Shaping a nanobody against a Thiohalobacter histidine kinase

A phenylalanine near the end of a helix is the landmark of this site, with nanobody side chains gathered around its ring. It belongs to our target, a signal transduction histidine kinase from Thiohalobacter, possibly just one domain of it. Every complex here is a computed model, and every outcome is a prediction drawn from such models rather than a measurement.

The target sequence is: MNRPSTNTAVTAEHPHRDVLEAALMYLMTRYTQKPCPGLARGIMHHLQMLLAHPDLADSPVDRSAYESLLNDWGLIAFEHNCPVHAAGAAGQSMH

The starting nanobody is: DVQLQASGGGSVQAGGSLRLSCVASQNNGRILVAGWYRQVPGSQRERVALISLGNSTFAGSVEGRFTISRDNAKNSIYLQMNNLKPEDSAVYYCRALFYDNYWGQGTQVTVSS

Folding the sequences together gives this model.
Amino acid sequence: MNRPSTNTAVTAEHPHRDVLEAALMYLMTRYTQKPCPGLARGIMHHLQMLLAHPDLADSPVDRSAYESLLNDWGLIAFEHNCPVHAAGAAGQSMH
Amino acid sequence: DVQLQASGGGSVQAGGSLRLSCVASQNNGRILVAGWYRQVPGSQRERVALISLGNSTFAGSVEGRFTISRDNAKNSIYLQMNNLKPEDSAVYYCRALFYDNYWGQGTQVTVSS
Repeated sequence: MNRPSTNTAVTAEHPHRDVLEAALMYLMTRYTQKPCPGLARGIMHHLQMLLAHPDLADSPVDRSAYESLLNDWGLIAFEHNCPVHAAGAAGQSMH
Repeated sequence: DVQLQASGGGSVQAGGSLRLSCVASQNNGRILVAGWYRQVPGSQRERVALISLGNSTFAGSVEGRFTISRDNAKNSIYLQMNNLKPEDSAVYYCRALFYDNYWGQGTQVTVSS
């Protein structure tokens, strides 16, 4: 009954999946309270870590859900740091 | 940090074509979202094309004439511009999202009537 003894290394390089999911839910909640670019980037970063996580390797439904979220939050983050000029917003911000 | 290098601009007669390239420095990861923007002097920068993981969208004035593509293996984004018109003359800028958003330097497009 030898379980792999490498789980502590996963925490250093790949935080546990449940930790990533809890952080993601926290950041999404914070975003609904006060939208900002840093929260959107943090949400994306956690989604990318989840998609790279070994626990999702054989979970195609979960991967599909996180890929869809990454696309949605990628668009949100992209728009946060760019002036919304197509809608007639003033200014010359280059973010 | 990431730097984007835009190129491929130049002068062309109306009806002509140009292909713009935007190449990211190494260590960028996957390009998740990217866009091309243009600006004429005295005006604000406007988006002409956007590509996401699943979709591409275009400003109405360029729809059907411009296409956008991404090559993550080459860290590159492209804008193919066909049937160019004098009103397409502008400085064109690429923008890409990896971990964060980055802008390229502009490349001038000039379309003569």

Numbering runs sequentially along each chain, without an antibody scheme. At the outset, binder V33, Y37, L50, R95, L97 and N101 surround that phenylalanine, target F78. Binder R47 forms a salt bridge with target E79, and binder D100 another with target R41. Each design makes substitutions in the best binder so far, the template, and is judged against it.

What happens if CDR3 receives R95K and Y99D together? Predicted binding is improved, and this becomes the template. Like the arginine, the lysine lies against target F78 and hydrogen bonds to its backbone, but it trades packing on target N81 and C82 for a hydrogen bond to N81. Binder Y37 also leaves target C82. The aspartate gives up the tyrosine's contact with target H45 and only grazes R41. We cannot credit either substitution alone.

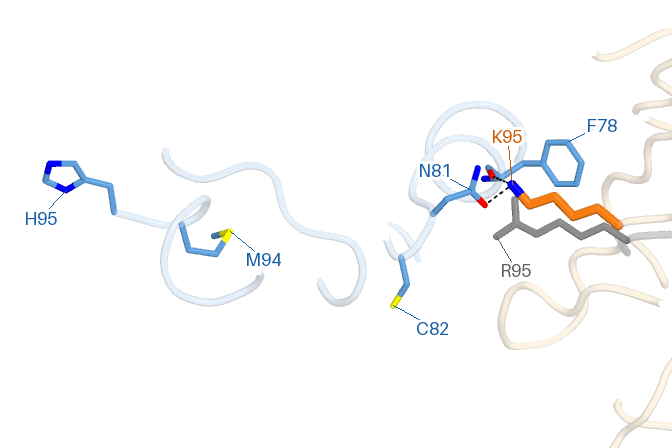
R95K near target F78, N81 and C82, with the old side chain gray, the new one orange and target residues blue. These views use one predicted model apiece and draw its polar contacts as dashes; the text goes by what most predictions agree on, which may be fewer bonds.

How does D100P, further along CDR3, fare? It is strongly disfavored by the calculation. The aspartate pairs with target R41, while the proline design cannot be placed with confidence. Proline removes the charge and constrains the backbone, and either could be responsible.

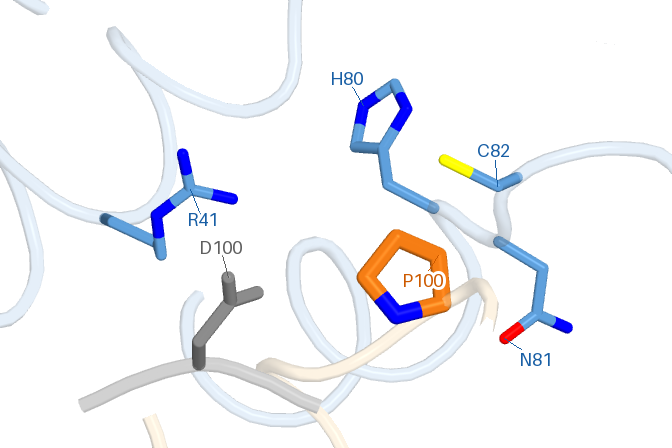
D100P laid onto the template's pose, beside target R41, H80 and N81.

What about L50E in CDR2? This is computed to be unfavorable. Glutamate still touches target F78, as leucine does, but brings a negative charge close to target E79. Repulsion is the likely cost.

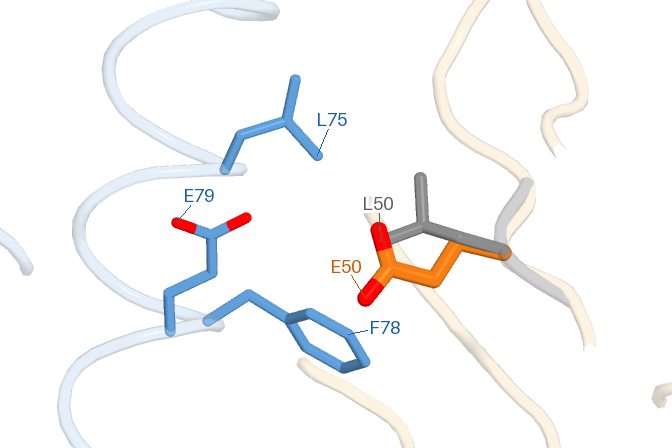
L50E near target L75, F78 and E79, with the old binder laid onto the new pose.

Suppose we shorten a CDR3 side chain with L97V? Predicted binding is reduced. Leucine spans target M44, G74 and F78, whereas valine keeps M44 and F78 but misses G74. It may fill this nonpolar patch less well in the present template.

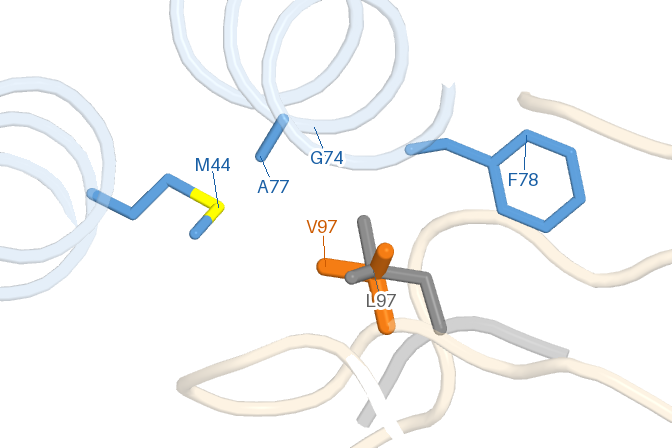
L97V among target M44, G74, A77 and F78.

And L97I, which keeps leucine's size but moves its branch? The design is far inferior by the score. No reliable pose emerges, so contacts cannot explain the drop. Having the same volume and nonpolar character is apparently not enough in this setting.

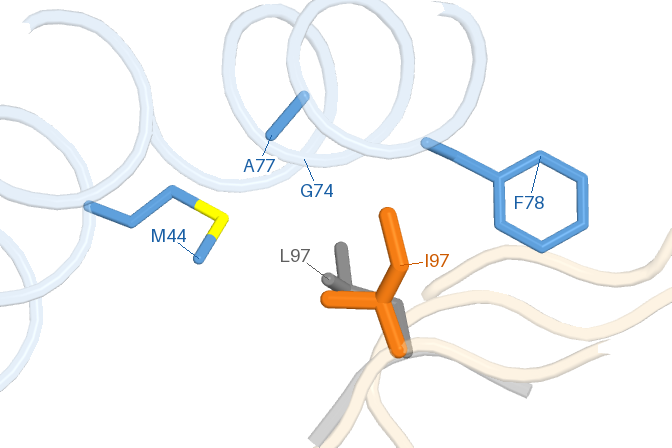
L97I laid onto the template's pose, near target M44, G74 and F78.

What does a large aromatic do in CDR3, as in D99W? It is predicted to be deleterious. Where aspartate merely brushes target R41, tryptophan lies against target H45 and Q48 and makes a backbone hydrogen bond to H45. Meanwhile, binder D100 loses its packing against target R41. Perhaps the new contacts cannot repay that disturbance and the loss of a negative charge near the arginine.

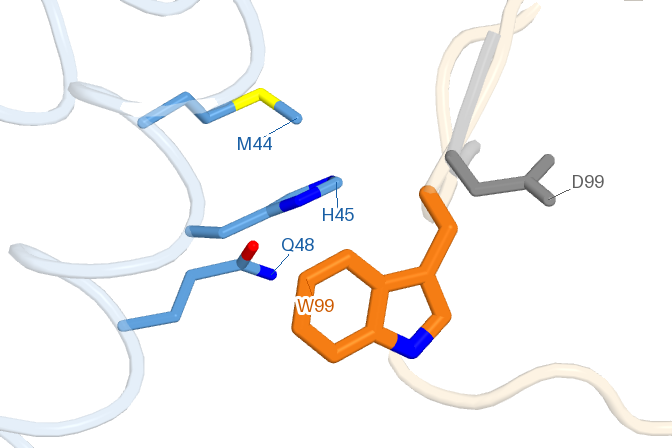
D99W beside target M44, H45 and Q48.

How is a ring received nearby, with N101F? The calculation disfavors it. Asparagine hydrogen bonds to the backbone of target A77, F78 and H80, where the helix ends. Phenylalanine touches target R41, A77, F78 and N81, but its ring cannot supply those bonds. The pose also shifts: binder Y37 and K95 gain packing, while binder L53 and D100 lose theirs on target L70 and R41, respectively.

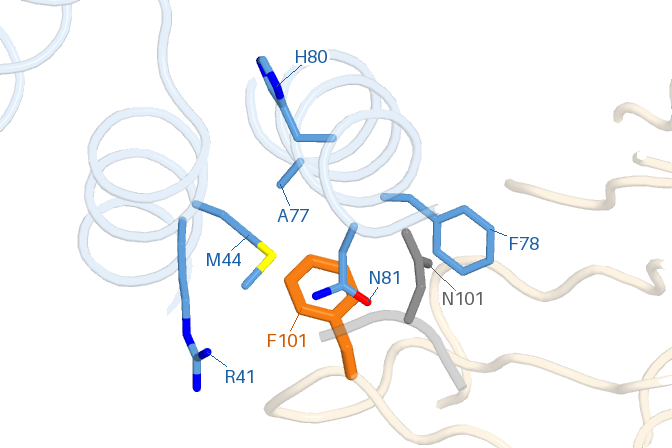
N101F with target R41, A77, F78, H80 and N81.

Turning to CDR1, what follows from V33Y? Predicted binding is sharply reduced. Valine nestles against target G74, L75 and F78, and the tyrosine design finds no trustworthy pose. A glycine lets a partner approach a helix closely, so there is plausibly too little room for a ring.

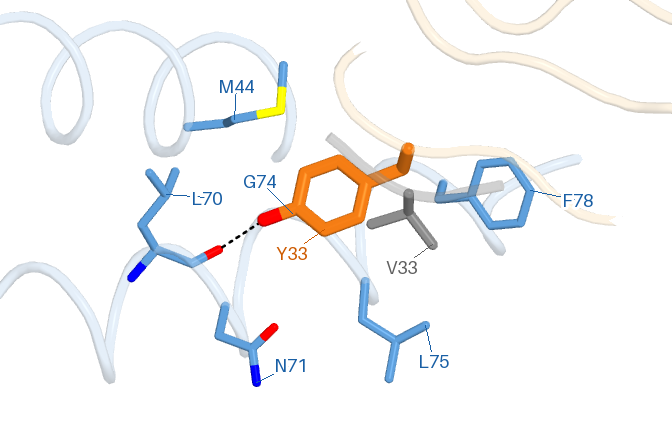
V33Y near target G74, L75 and F78.

What if A96F and L97M enter CDR3 together? The pair is computed to be highly unfavorable. In the template, alanine scarcely reaches target F78 and leucine covers target M44, G74 and F78. The new complex is too uncertain to read, and we cannot separate the ring's bulk from the methionine's flexibility.

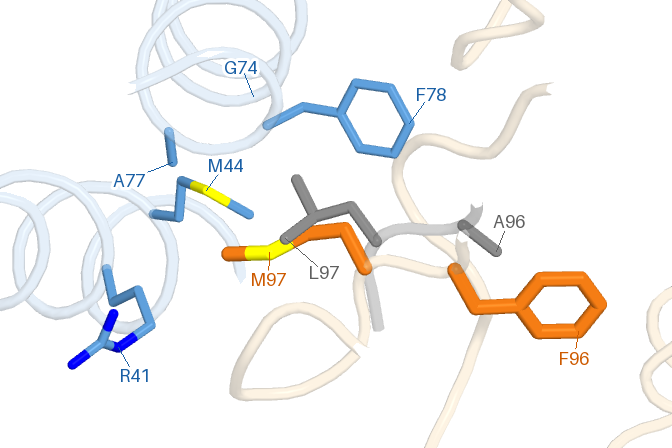
A96F and L97M near target M44, G74 and F78.

How does K95L, at the base of CDR3, compare? It is predicted to be severely deleterious. Lysine hydrogen bonds to target N81 and the F78 backbone, which a leucine side chain cannot do. With no dependable pose to inspect, we can only infer that this position needs a donor.

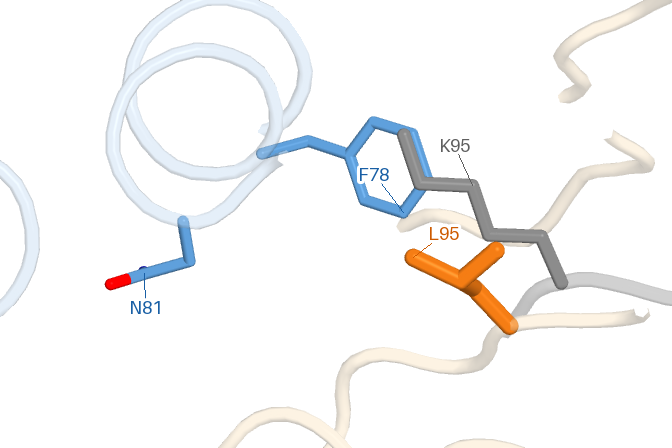
K95L beside target F78 and N81.

What of restoring arginine with K95R, alongside G29L in CDR1? This design is inferior by the score. Binder position 29 makes no steady target contact either way. Arginine keeps the interactions with target F78, but bonds to the H80 backbone in place of N81. This agrees with the first design in suggesting a preference for lysine, though neither comparison isolates it.

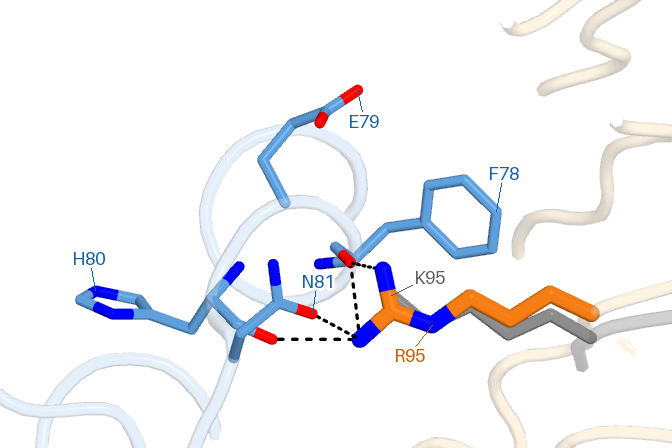
K95R with target F78, H80 and N81.

What does N101L, a nonpolar residue of similar size, bring? Predicted binding is reduced. Leucine still rests on target F78 but loses the hydrogen bonds to the target backbone, and a new contact between binder L32 and target Q48 does not compensate. Together with N101F, this suggests that the amide is what matters.

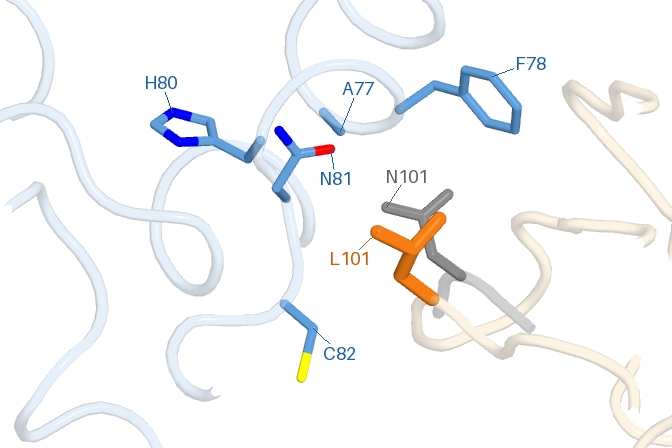
N101L near target A77, F78 and H80.

And a small polar residue, through L97T? It is disfavored by the calculation. Threonine retains target M44 and F78 but not G74, and the pose shifts. In CDR2, binder S52 leaves target L75, and binder L53 loses its backbone hydrogen bond to target N71. A substitution in one loop can thus be felt in another.

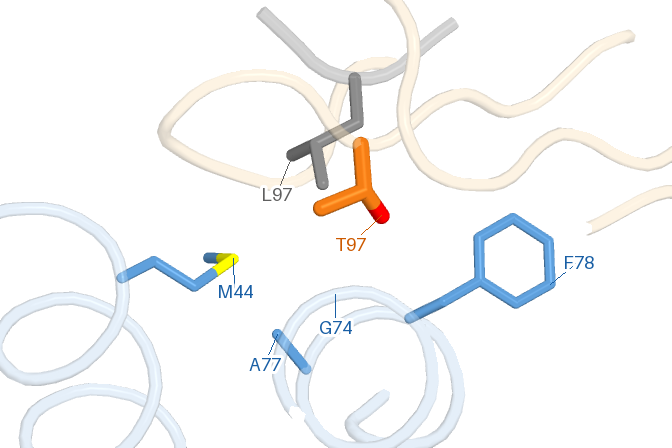
L97T among target M44, G74, A77 and F78.

What comes of trimming CDR1 with L32A? The substitution is computed to be unfavorable. In this template leucine leans on target M44, which alanine hardly reaches, so lost nonpolar contact is the probable reason.

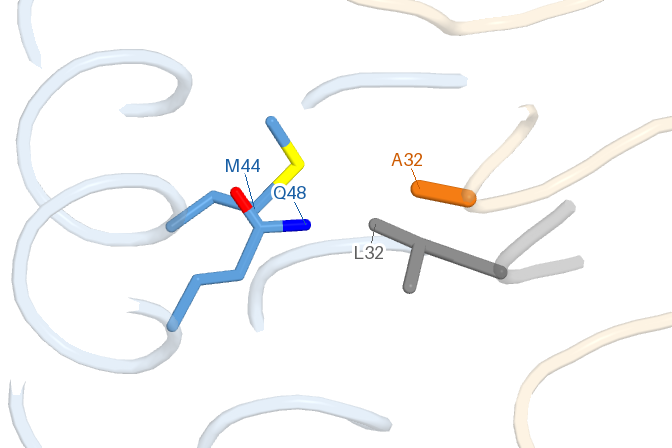
L32A beside target M44 and Q48.

How do L32D and L97P behave together? They are heavily disfavored by the calculation. Both leucines contact target M44, with binder L97 also covering target G74 and F78, and their replacement leaves no credible pose. A charge against a nonpolar surface, a constrained CDR3, or both could account for it.

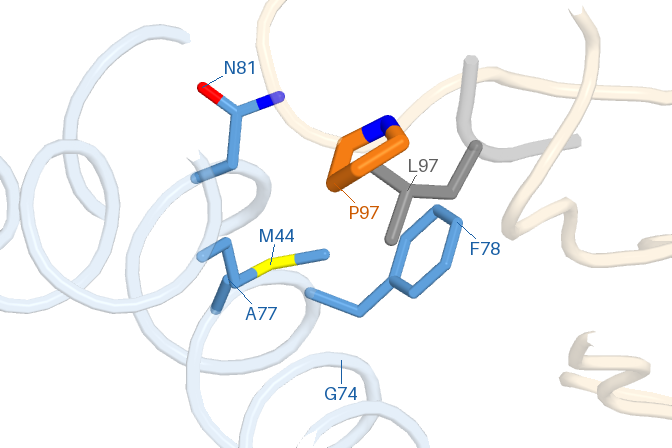
L97P near target M44, G74 and F78.

What if we rearrange the CDR1 leucine with L32I? The design is superior by the score and becomes the template. Isoleucine keeps target M44 and adds L70, while the pose shifts and binder R30 gains a salt bridge to target E67. The broader packing and the new charge pair may both contribute.

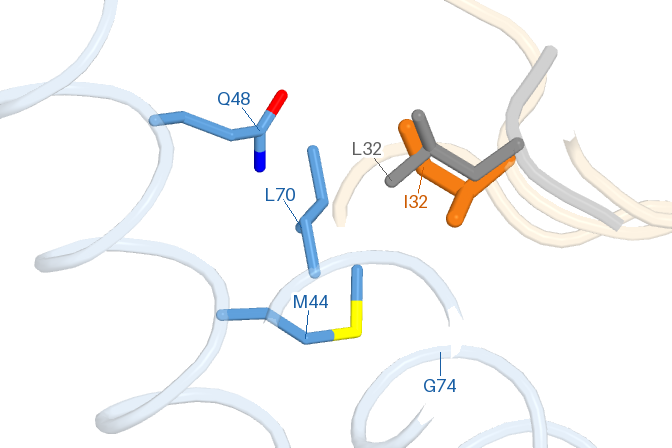
L32I near target M44 and L70, with the old binder laid onto the new pose.

What happens when G54K adds a side chain to CDR2? It is predicted to be beneficial, and we carry it forward. Glycine only skims target N71. Lysine lies along target S68 and N71, with a hydrogen bond to S68 and a backbone hydrogen bond to N71. Its long stem and polar tip seem suited to this polar stretch of helix.

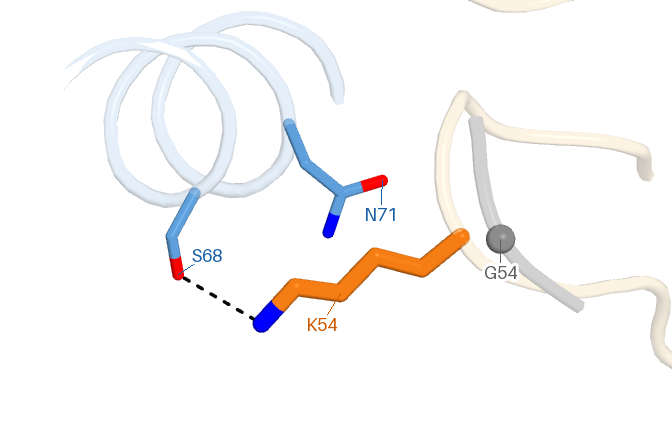
G54K beside target S68 and N71.

Suppose two CDR3 neighbors trade places, as L97F and F98L? Predicted binding is improved, giving a new template. Phenylalanine keeps target M44, A77 and F78, and exchanges G74 for R41. Binder position 98 stays peripheral, grazing target Q48 instead of M44. The gain comes although binder R30 loses its salt bridge and binder L50 its contact with target L75. A ring against the arginine is a plausible cause, but the two substitutions arrive together.

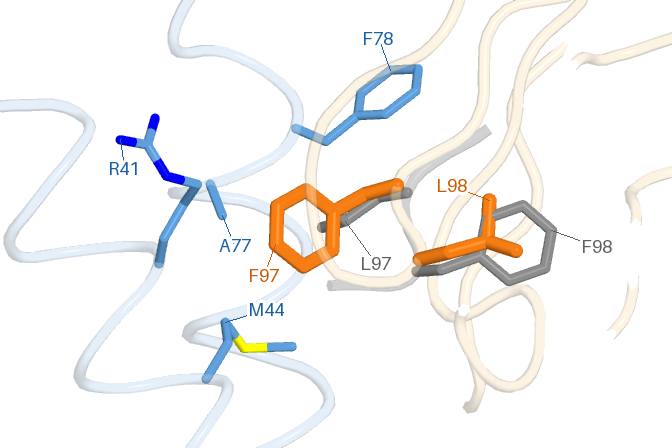
L97F and F98L near target R41, M44, A77 and F78, with the old binder laid onto the new pose.

How does F97I fare in this setting? It is predicted to be neutral, and the template keeps phenylalanine. Isoleucine holds target M44, A77 and F78 in a shifted pose without reaching R41, so that contact appears dispensable. Recall how poorly isoleucine scores here in the earlier template: what a position tolerates evidently depends on the rest of the binder.

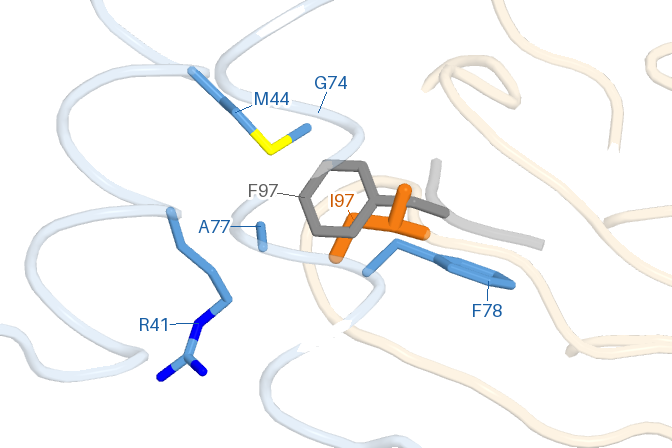
F97I among target R41, M44, A77 and F78.

The best design overall carries L32I, G54K, R95K, L97F, F98L and Y99D. It is far superior to the start by the score, and its interface is modeled with confidence.

Its sequence is: DVQLQASGGGSVQAGGSLRLSCVASQNNGRIIVAGWYRQVPGSQRERVALISLKNSTFAGSVEGRFTISRDNAKNSIYLQMNNLKPEDSAVYYCKAFLDDNYWGQGTQVTVSS

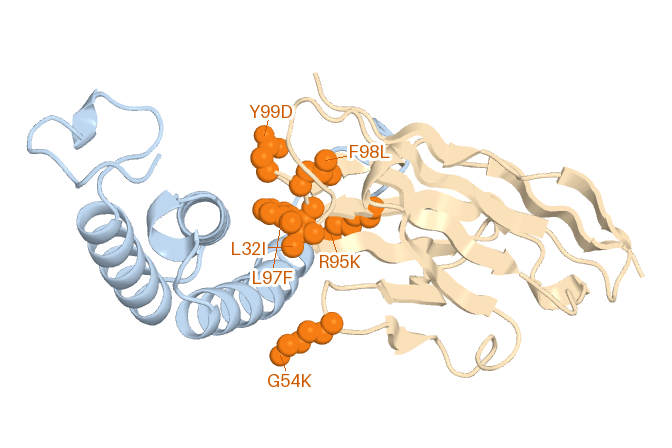
The whole final complex, with the target pale blue, the binder pale orange and side chains that differ from the start as orange spheres.

So what does this target want? The predictions favor a fitted nonpolar surface over target M44, L70 and F78: isoleucine at binder position 32, a small valine at 33, leucine at 50, and phenylalanine at 97, where isoleucine does about as well in the final setting. Around that surface they favor polar partners, with binder K95 and N101 hydrogen bonding at the end of the target helix, binder K54 along target S68 and N71, and binder D100 paired with target R41. The salt bridge from binder R47 to target E79 is also retained, though untested.

The predictions argue against a negative charge beside target E79, a bulky ring at binder position 33 or 99, short side chains at 32 or 97, proline at 100, and nonpolar replacements for the donors at 95 and 101.